# Fitting a minibinder to ribosomal protein uL22

This site poses a problem of mixed chemistry: a binder must cover oily helical surfaces without stranding the charged side chains and backbone groups beside them. Burying hydrocarbon is generally favorable, but a polar group stripped of water needs a new partner. The target is large ribosomal subunit protein uL22 from Rhabditida, possibly just one domain of it.

Target sequence: MGKIHYSKQPENSTKSCKARGSDLRVHFKNTHETAQAIKHMPLKRAIRFLENVKEKKEIVPFRKFNHRVGRKAQTKAWGHTQGRWPKKSAEFLLQLLRLVIF

The starting design is a 77-residue minibinder that meets the target with two helices.

Starting sequence: DEEEEEMEKFEKEIMQDIKKVIIEVRKTKKELDEKTKRKIFEKIVEYVSEQFEKKFSGKSKKYSFPKELLNLILKKQ

Co-folded model of the target and the binder:
Amino acid sequence: MGKIHYSKQPENSTKSCKARGSDLRVHFKNTHETAQAIKHMPLKRAIRFLENVKEKKEIVPFRKFNHRVGRKAQTKAWGHTQGRWPKKSAEFLLQLLRLVIF
Amino acid sequence: DEEEEEMEKFEKEIMQDIKKVIIEVRKTKKELDEKTKRKIFEKIVEYVSEQFEKKFSGKSKKYSFPKELLNLILKKQ
Repeated sequence: MGKIHYSKQPENSTKSCKARGSDLRVHFKNTHETAQAIKHMPLKRAIRFLENVKEKKEIVPFRKFNHRVGRKAQTKAWGHTQGRWPKKSAEFLLQLLRLVIF
Repeated sequence: DEEEEEMEKFEKEIMQDIKKVIIEVRKTKKELDEKTKRKIFEKIVEYVSEQFEKKFSGKSKKYSFPKELLNLILKKQ
């Protein structure tokens, strides 16, 4: 039972804010892996990649923080097995890239 | 109440630092060549990774990203 389903959340809200500590760690790990994926890409390619990640057309390989990260067919393009599509991390890095290219 | 703002504040501070560096670079150099843009991007990626890793581990690390990046750009030859 993952936390995403919230099948038992209505009883007496444990304050979703207190669970944010683990959400922050997930976001930190996702952003690290996304940044590593675009590290050596040309700038325009990195923008297209991040846009495609938001639509699940391309995947971010998870190499360092891969615990309990599922295997995905799209990672074959990276020569890897595990990956995710971290939309919030992709959006954050897109904003940064646009500042540089501008 | 402050817990939710901590994430937004953290991301805003990172974004503001980067914007300040970009603004200063553009005041100093009218154009950035492709190699310089690439190095700025790589440094931004490193900075973001370090700030997120610091927040995750709870360690505090002093890093002068605006000055270090600006010096790198100005000394580019």

Nothing here has been measured: all structures, contacts and effects on binding are computed predictions. Each step is compared with the parent sequence, meaning the best design so far. Mutations are always in the binder, and target residues are marked as such.

## Step 1: phenylalanine in place of Arg26, lysine in place of Arg38

Would this variant bind less well than the parent sequence?

Result: No, it is predicted to bind about as well, and the parent stays.

On helix 1, Phe26 rests against target Phe102 as arginine does. On helix 2, Lys38 gives up arginine's hydrogen bonds to the backbone of target Lys39 and His40 and only grazes that region. Those bonds may be worth little, or packing changes elsewhere may compensate.

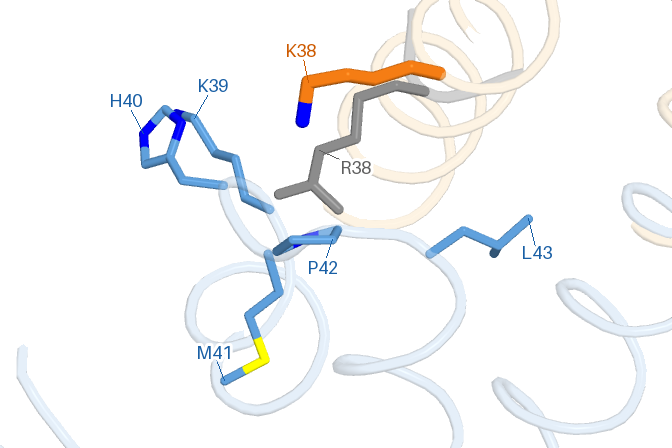
Lysine in place of Arg38 near target Lys39 and His40, with the old side chain gray, the new one orange and target residues blue. These views use one predicted model apiece and draw its polar contacts as dashes; the description keeps to bonds found in a majority of the models.

## Step 2: glutamate in place of Ile22, isoleucine in place of Phe56

How do these mutations rate for binding?

Result: Neutral, the prediction suggests, so neither is kept.

Glu22 on helix 1 settles against target Leu99. Ile56 on helix 2 retains the ring's contacts with target Arg25 and Phe28 and adds target Lys29 and Phe65. Touching more residues does not necessarily improve a design.

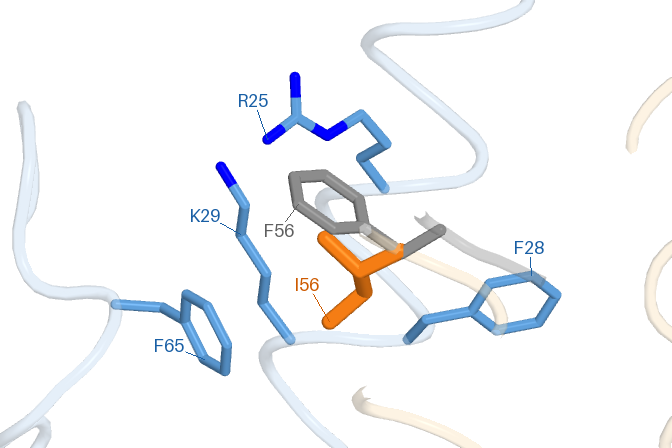
Isoleucine in place of Phe56, with target Arg25, Phe28, Lys29 and Phe65.

## Step 3: tryptophan in place of Glu4, methionine in place of Ile18, tyrosine in place of Phe41

Would this set be a gain or a loss for binding?

Result: Neither one, as modelled. The parent stands.

On helix 1, Trp4 reaches target Asp23 and Leu24, while Met18 preserves the contact with target Leu96. On helix 2, Tyr41 trades packing against target Ile38 and Leu97 for a hydrogen bond to the backbone of target Met41. Gains and losses may cancel.

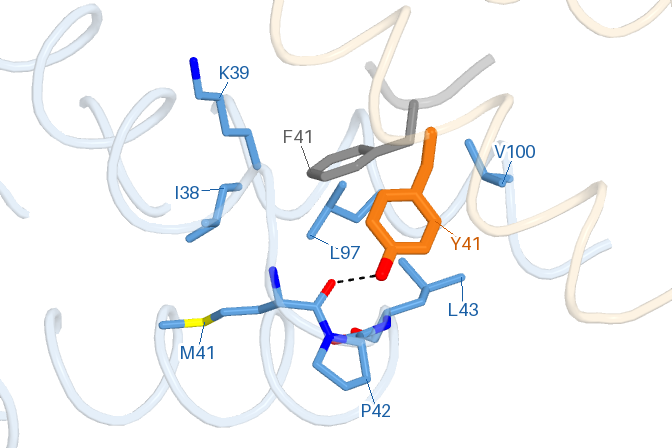
Tyrosine in place of Phe41, with target Ile38, Met41, Leu43 and Leu97.

## Step 4: aspartate in place of Glu3, lysine in place of Phe41

Is this variant expected to keep, gain or lose binding?

Result: It is expected to gain binding, and both mutations carry forward.

Like phenylalanine, Lys41 lies against target Leu43 and Leu97, but it also hydrogen-bonds to the backbone of target Ile38, Lys39 and Met41. Lysine plausibly suits this helix end because its hydrocarbon stem packs while its amine satisfies exposed carbonyls. Asp3, on helix 1, turns an unengaged position into one that touches target Arg20 and Leu24 and bonds to the backbone of target Gly21. Either mutation could supply the gain.

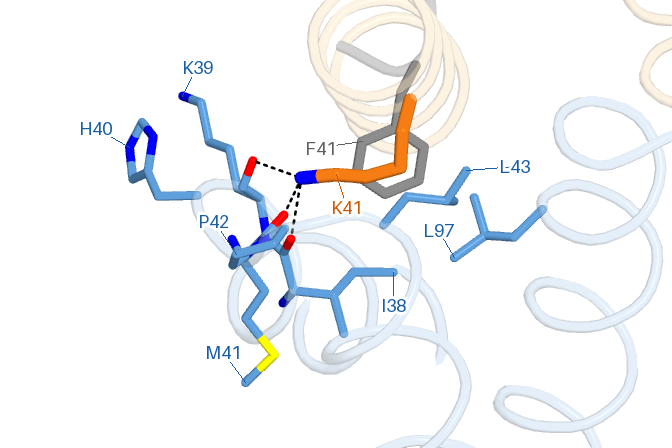
Lysine in place of Phe41, with target Ile38, Lys39, Met41, Leu43 and Leu97.

## Step 5: threonine in place of Glu8, tyrosine in place of Glu53

Would this pair weaken binding?

Result: No, predicted binding is about the same, and the pair is set aside.

Position 8 on helix 1 has no steady target contact in either form. On helix 2, Tyr53 exchanges a salt bridge with target Lys64 for packing against that lysine and target Phe65, apparently an even trade.

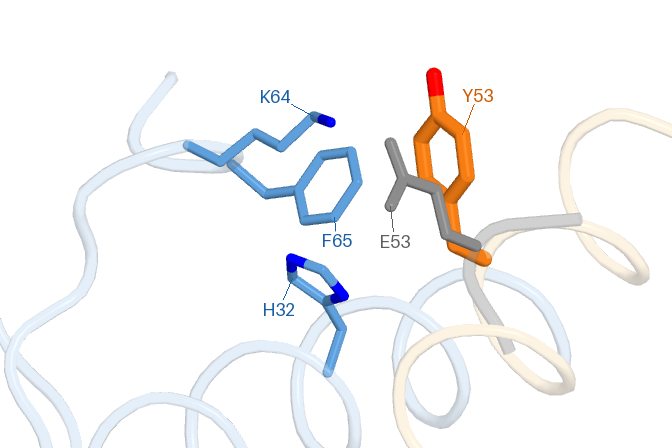
Tyrosine in place of Glu53, with target His32, Lys64 and Phe65.

## Step 6: glutamate in place of Lys19, valine in place of Leu32, aspartate in place of Ile44

How should this combination be rated?

Result: Very harmful to predicted binding. It is discarded.

The variant cannot be placed reliably on the target, so its contacts are unknown. In the parent, Lys19 on helix 1 meets target Leu99, loop residue Leu32 brushes target Val100, and Ile44 on helix 2 lies against target Leu96. Putting aspartate's charge on that oily patch is a plausible cause, though it is not tested alone.

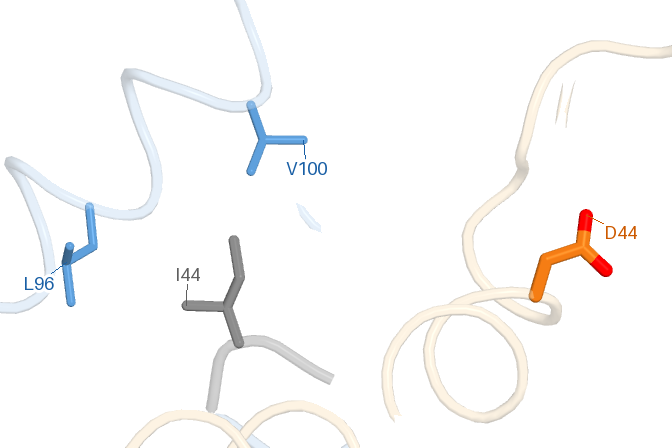
Aspartate in place of Ile44, laid onto the parent's pose beside target Leu96 and Val100.

## Step 7: lysine in place of Ser49, tyrosine in place of Phe56

Would these helix 2 mutations bring a gain or a loss?

Result: A large predicted loss, so the parent remains.

Again no dependable bound arrangement emerges. The parent's Ser49 hydrogen-bonds to target Gln36, and its Phe56 leans on target Arg25 and Phe28. Lysine may be too long for serine's space, or tyrosine's hydroxyl may lack a partner.

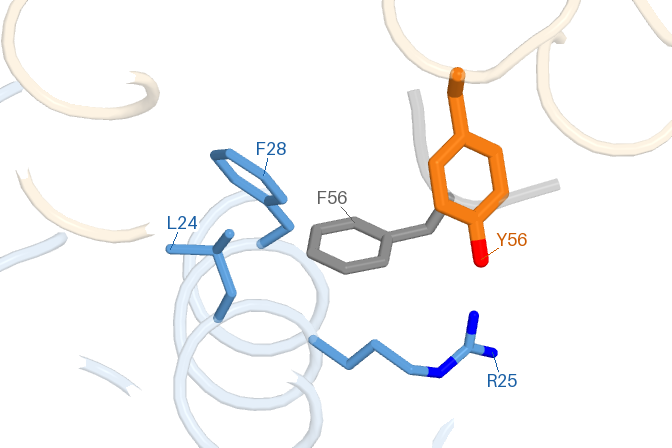
Tyrosine in place of Phe56, laid onto the parent's pose beside target Leu24, Arg25 and Phe28.

## Step 8: arginine in place of Asp1, phenylalanine in place of Glu4, methionine in place of Glu46

Should we expect binding to hold, rise or fall?

Result: It is expected to hold, and nothing is carried forward.

Position 1 at the chain's tip and position 46 on helix 2 still make no steady target contact. Phe4 picks up target Arg20, but binder Asp3 loses its bond to target Gly21, perhaps offsetting that.

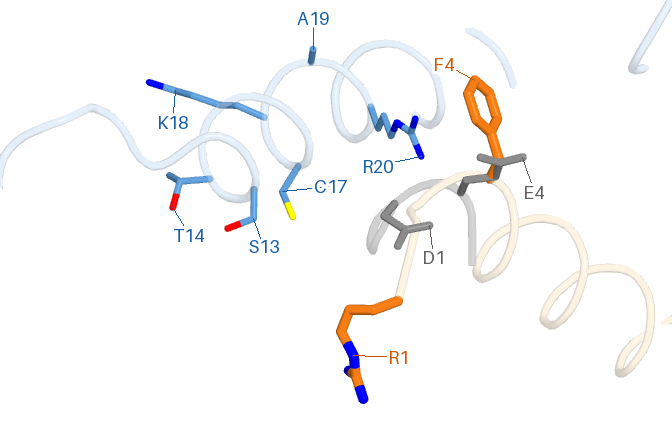
Phenylalanine in place of Glu4 and arginine in place of Asp1, with target Lys18, Ala19 and Arg20.

## Step 9: tyrosine in place of Met7

Would the tyrosine variant bind less well than the parent sequence?

Result: No, it is modelled as binding about equally, and is not adopted.

Tyr7 on helix 1 keeps methionine's contacts with target Leu24 and His27, adds target Phe28 and hydrogen-bonds to target Thr31. The new bond may only repay the cost of removing water from the hydroxyl.

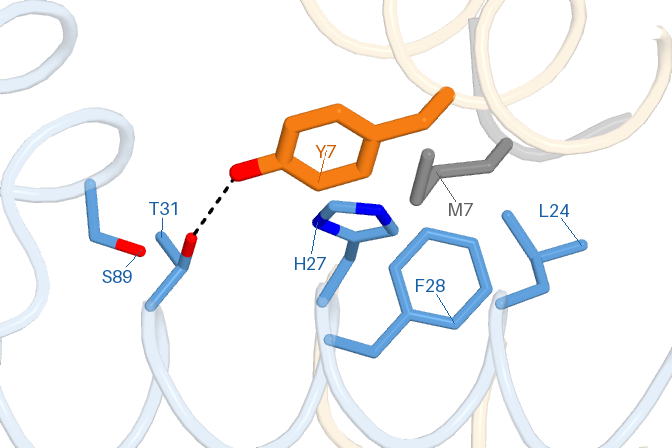
Tyrosine in place of Met7, with target Leu24, His27, Phe28 and Thr31.

## Step 10: tyrosine in place of Glu11, aspartate in place of Glu53, alanine in place of Lys55

How does this set rate as a change to binding?

Result: Harmful, according to the prediction. It is dropped.

Tyr11 on helix 1 stays against target Phe92 but hydrogen-bonds to target Thr31 instead of His27. On helix 2, Asp53 preserves the salt bridge to target Lys64, and Ala55 still touches target Phe28. Binder Asp3 loses its backbone bond and approaches the like-charged target Asp23. That shift may contribute, but the contacts identify no single cause.

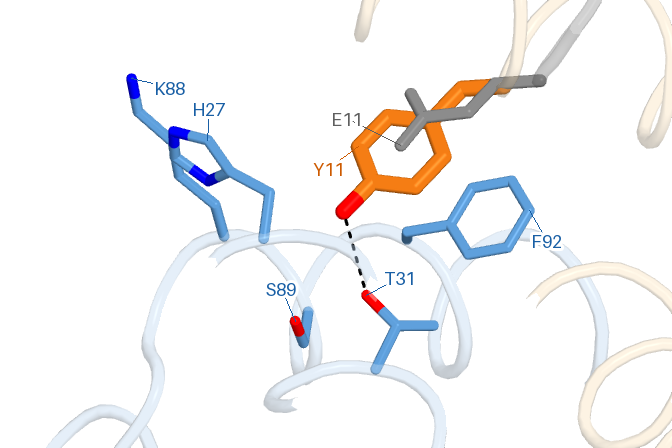
Tyrosine in place of Glu11, with target His27, Thr31 and Phe92.

## Step 11: isoleucine in place of Val45

Would one extra carbon here be a gain or a loss?

Result: A predicted gain, and Ile45 joins the parent sequence.

This helix 2 position packs against target Ala35 and Ile38 before and after, acquiring no new partner. Isoleucine probably fills the hydrophobic space more completely. As the only mutation, it earns the credit, even though polar links to target Gln36 and Lys64 disappear elsewhere.

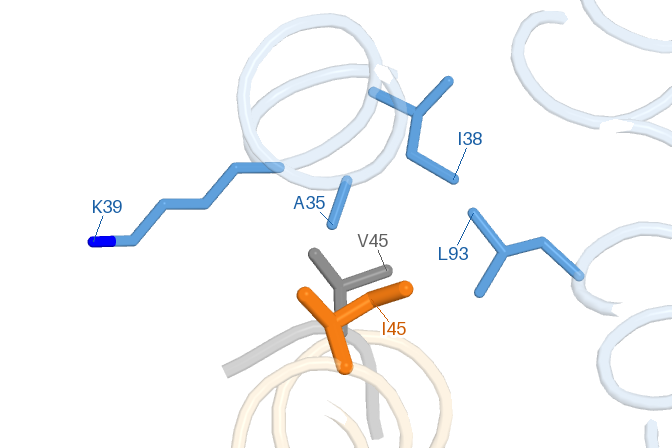
Isoleucine in place of Val45, with target Ala35, Ile38, Lys39 and Leu93.

## Step 12: tyrosine in place of Met7, serine in place of Phe52, alanine in place of Lys55

Is this variant likely to keep, gain or lose binding?

Result: It is predicted to gain binding, and all three mutations are kept.

On helix 2, Ser52 gives up the ring's packing against target His27, Phe28 and Phe92. It hydrogen-bonds to the backbone of target Phe28 and touches target Thr31 and His32. Tyr7 leaves methionine's contact with target Leu24, lies against target His27, Phe28 and Lys88, and bonds to target Thr31. Ala55, replacing an unengaged lysine, meets target Phe28 and bonds through its backbone to target Arg25.

Since Tyr7 alone is neutral in step 9, its value may depend on its neighbors. Alternatively, the smaller side chains may supply the gain by letting helix 2 sit closer.

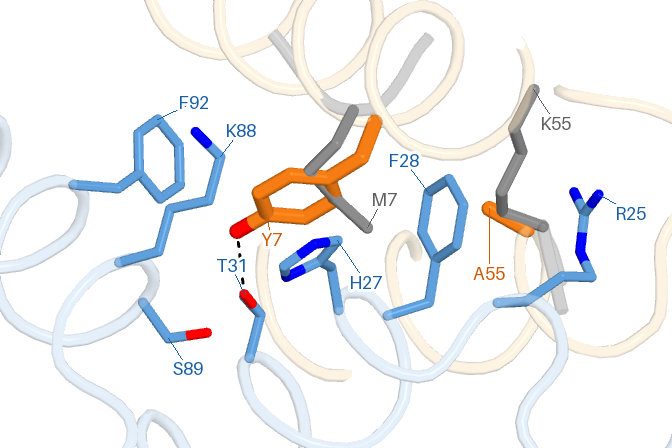
Tyrosine in place of Met7 and alanine in place of Lys55, with the old binder laid onto the new pose near target Arg25, His27, Phe28 and Thr31.

## Step 13: glutamine in place of Glu11, glutamate in place of Arg38, methionine in place of Phe56

Would these mutations loosen binding?

Result: No, computed binding hardly changes, and the parent stays.

Gln11 remains against target Phe92. Glu38 bonds to the backbone of target Leu43 instead of His40, and Met56 maintains packing with target Arg25, Lys29 and Phe65. All three positions appear to allow some chemical variety.

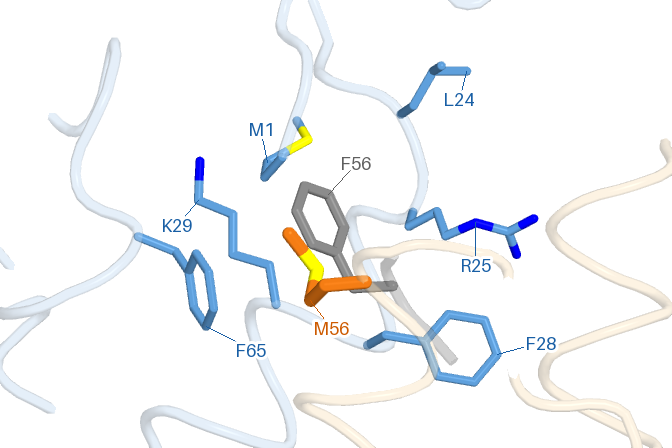
Methionine in place of Phe56, with target Arg25, Phe28, Lys29 and Phe65.

## Step 14: valine in place of Ile14

How does this shortening on helix 1 rate?

Result: Most likely neutral, by prediction. Ile14 stays.

Both side chains reach target Phe92. Unlike at position 45, isoleucine's extra carbon seems dispensable here.

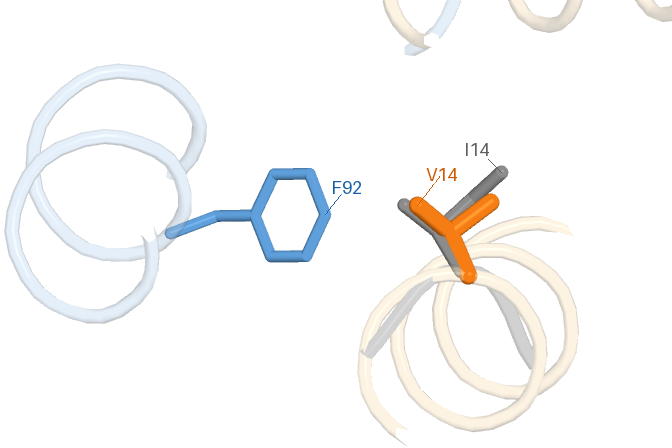
Valine in place of Ile14, with target Phe92.

## Step 15: methionine in place of Tyr7, tyrosine in place of Glu11, isoleucine in place of Ser52

Would this combination be a gain or a loss?

Result: A loss of predicted binding, so it is rejected.

Met7 returns to target Leu24 and His27, while Tyr11 takes over the hydrogen bond to target Thr31. Ile52 packs against target Phe28 but lacks serine's bond to its backbone. Moving the tyrosine one helical turn may be a poor substitute, or position 52 may need to stay small.

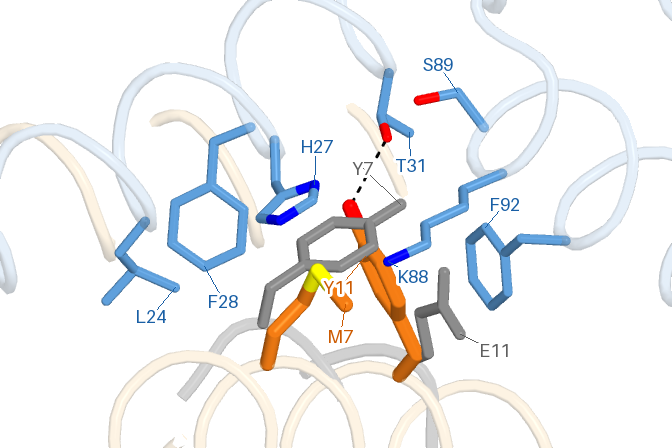
Methionine in place of Tyr7 and tyrosine in place of Glu11, with target His27, Phe28, Thr31 and Phe92.

## Step 16: valine in place of Glu11

Is the valine variant expected to keep, gain or lose binding?

Result: It is expected to keep it, and the parent is unchanged.

Valine touches target Phe92 just as glutamate does, suggesting that this parent needs no charge at position 11. Binder Ser52 also loses its bond to target Phe28, so that bond is probably not essential.

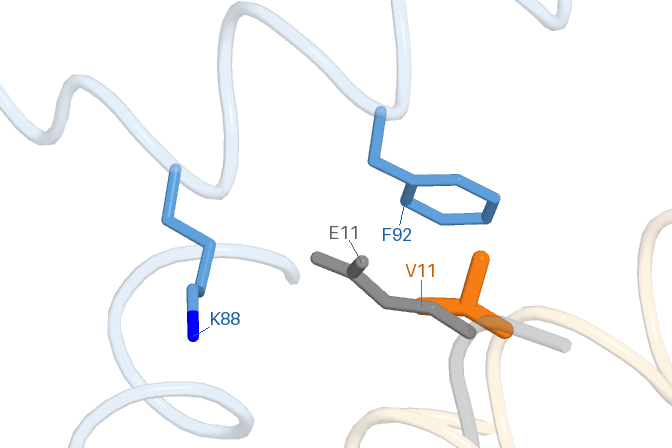
Valine in place of Glu11, with target Lys88 and Phe92.

## Step 17: phenylalanine in place of Tyr7, valine in place of Ile45, arginine in place of Ser52

Would this variant bind less well than the parent sequence?

Result: Yes, far less well in the prediction. It is discarded.

Phe7 has no hydroxyl to offer target Thr31, Val45 no longer reaches target Leu97, and Arg52 touches target Phe28 but loses target Thr31 and His32. Step 11 suggests that valine accounts for some of the loss, but the shares cannot be separated.

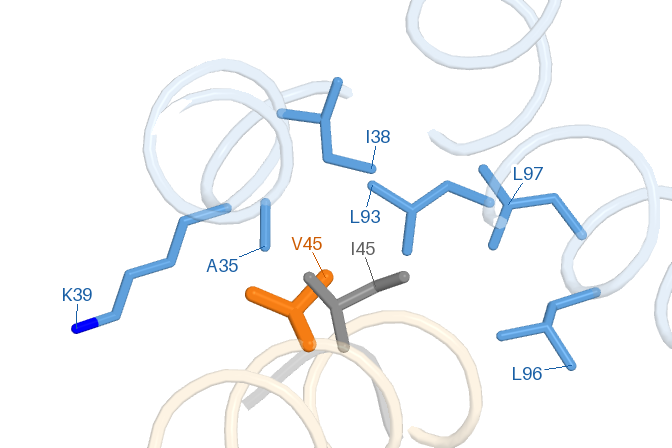
Valine in place of Ile45, with target Ala35, Ile38, Lys39 and Leu97.

## Step 18: proline in place of Glu6, glutamine in place of Tyr7, alanine in place of Glu42

How should these mutations be rated for binding?

Result: Strongly harmful, as computed, and none is kept.

Pro6 contacts target Leu24 rather than Phe28 and, lacking a backbone amide hydrogen, may distort helix 1. Gln7 hydrogen-bonds to target His27 but loses tyrosine's other partners. Ala42 removes only a glancing contact between helix 2 and target Lys39 and His40, making the helix 1 mutations likelier causes.

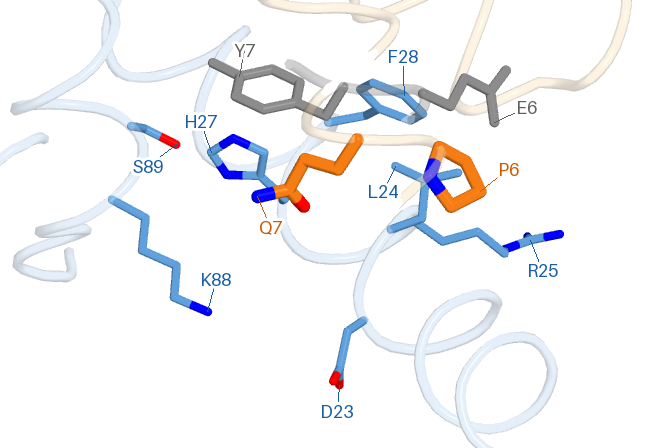
Glutamine in place of Tyr7 and proline in place of Glu6, with target Leu24, His27, Phe28 and Lys88.

## Step 19: serine in place of Asp1, aspartate in place of Arg38, leucine in place of Glu53

Would this set bring a gain or a loss?

Result: A predicted gain, and all three mutations are adopted.

Ser1, like aspartate, has no steady target partner. Asp38 stays against target Pro42 and bonds to the backbone of target Leu43 instead of His40, presumably accepting an amide hydrogen. Leu53 gives up the salt bridge but still packs against target His32 and Lys64, and adds target Phe65. Similar exchanges occur in the neutral steps 5 and 13, so the contacts do not fully explain this gain.

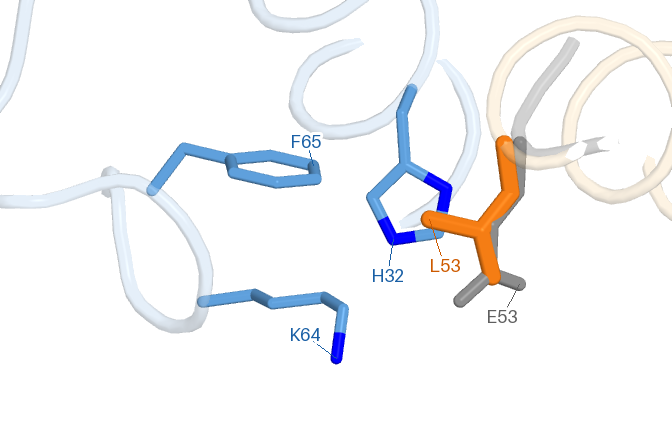
Leucine in place of Glu53, with target His32, Lys64 and Phe65.

## The resulting design

The best design comes from step 19 and is predicted to bind far better than the start. It carries Ser1, Asp3, Tyr7, Asp38, Lys41, Ile45, Ser52, Leu53 and Ala55.

Final sequence: SEDEEEYEKFEKEIMQDIKKVIIEVRKTKKELDEKTKDKIKEKIIEYVSEQSLKAFSGKSKKYSFPKELLNLILKKQ

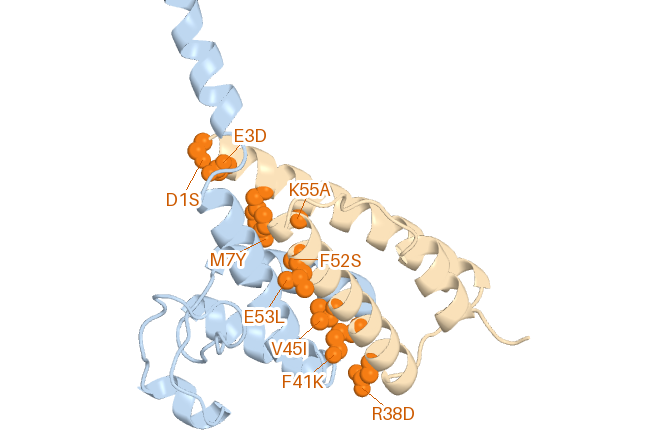
The whole final complex, with the target pale blue, the binder pale orange and side chains that differ from the start as orange spheres.

## What this target wants from a binder

The predictions favor a hydrophobic center. Binder Ile14, Met15, Ile18, Ile40 and Val48 cover the target helix bearing Phe92, Leu93, Leu96 and Val100. Isoleucine at binder position 45, against target Ala35 and Ile38, is the only improvement shown in isolation.

Around that center, they favor polar groups that reach the target's backbone: binder Lys41 and Asp38 along target residues 38 to 43, and binder Asp3 near target Gly21. Beside target Phe28 and Thr31, they favor binder Tyr7 together with small residues at 52 and 55, while binder Leu53 extends the packing to target Phe65. These preferences emerge in groups and are best transferred that way. Binder positions 11, 14 and 56 tolerate some substitutes that preserve their packing.

The predictions caution against a charge at binder position 44, proline at 6, tyrosine at 11, lysine at 49 combined with tyrosine at 56, and removing Tyr7 while enlarging residue 52. Each warning comes from a variant with several mutations, so blame for any one remains an inference.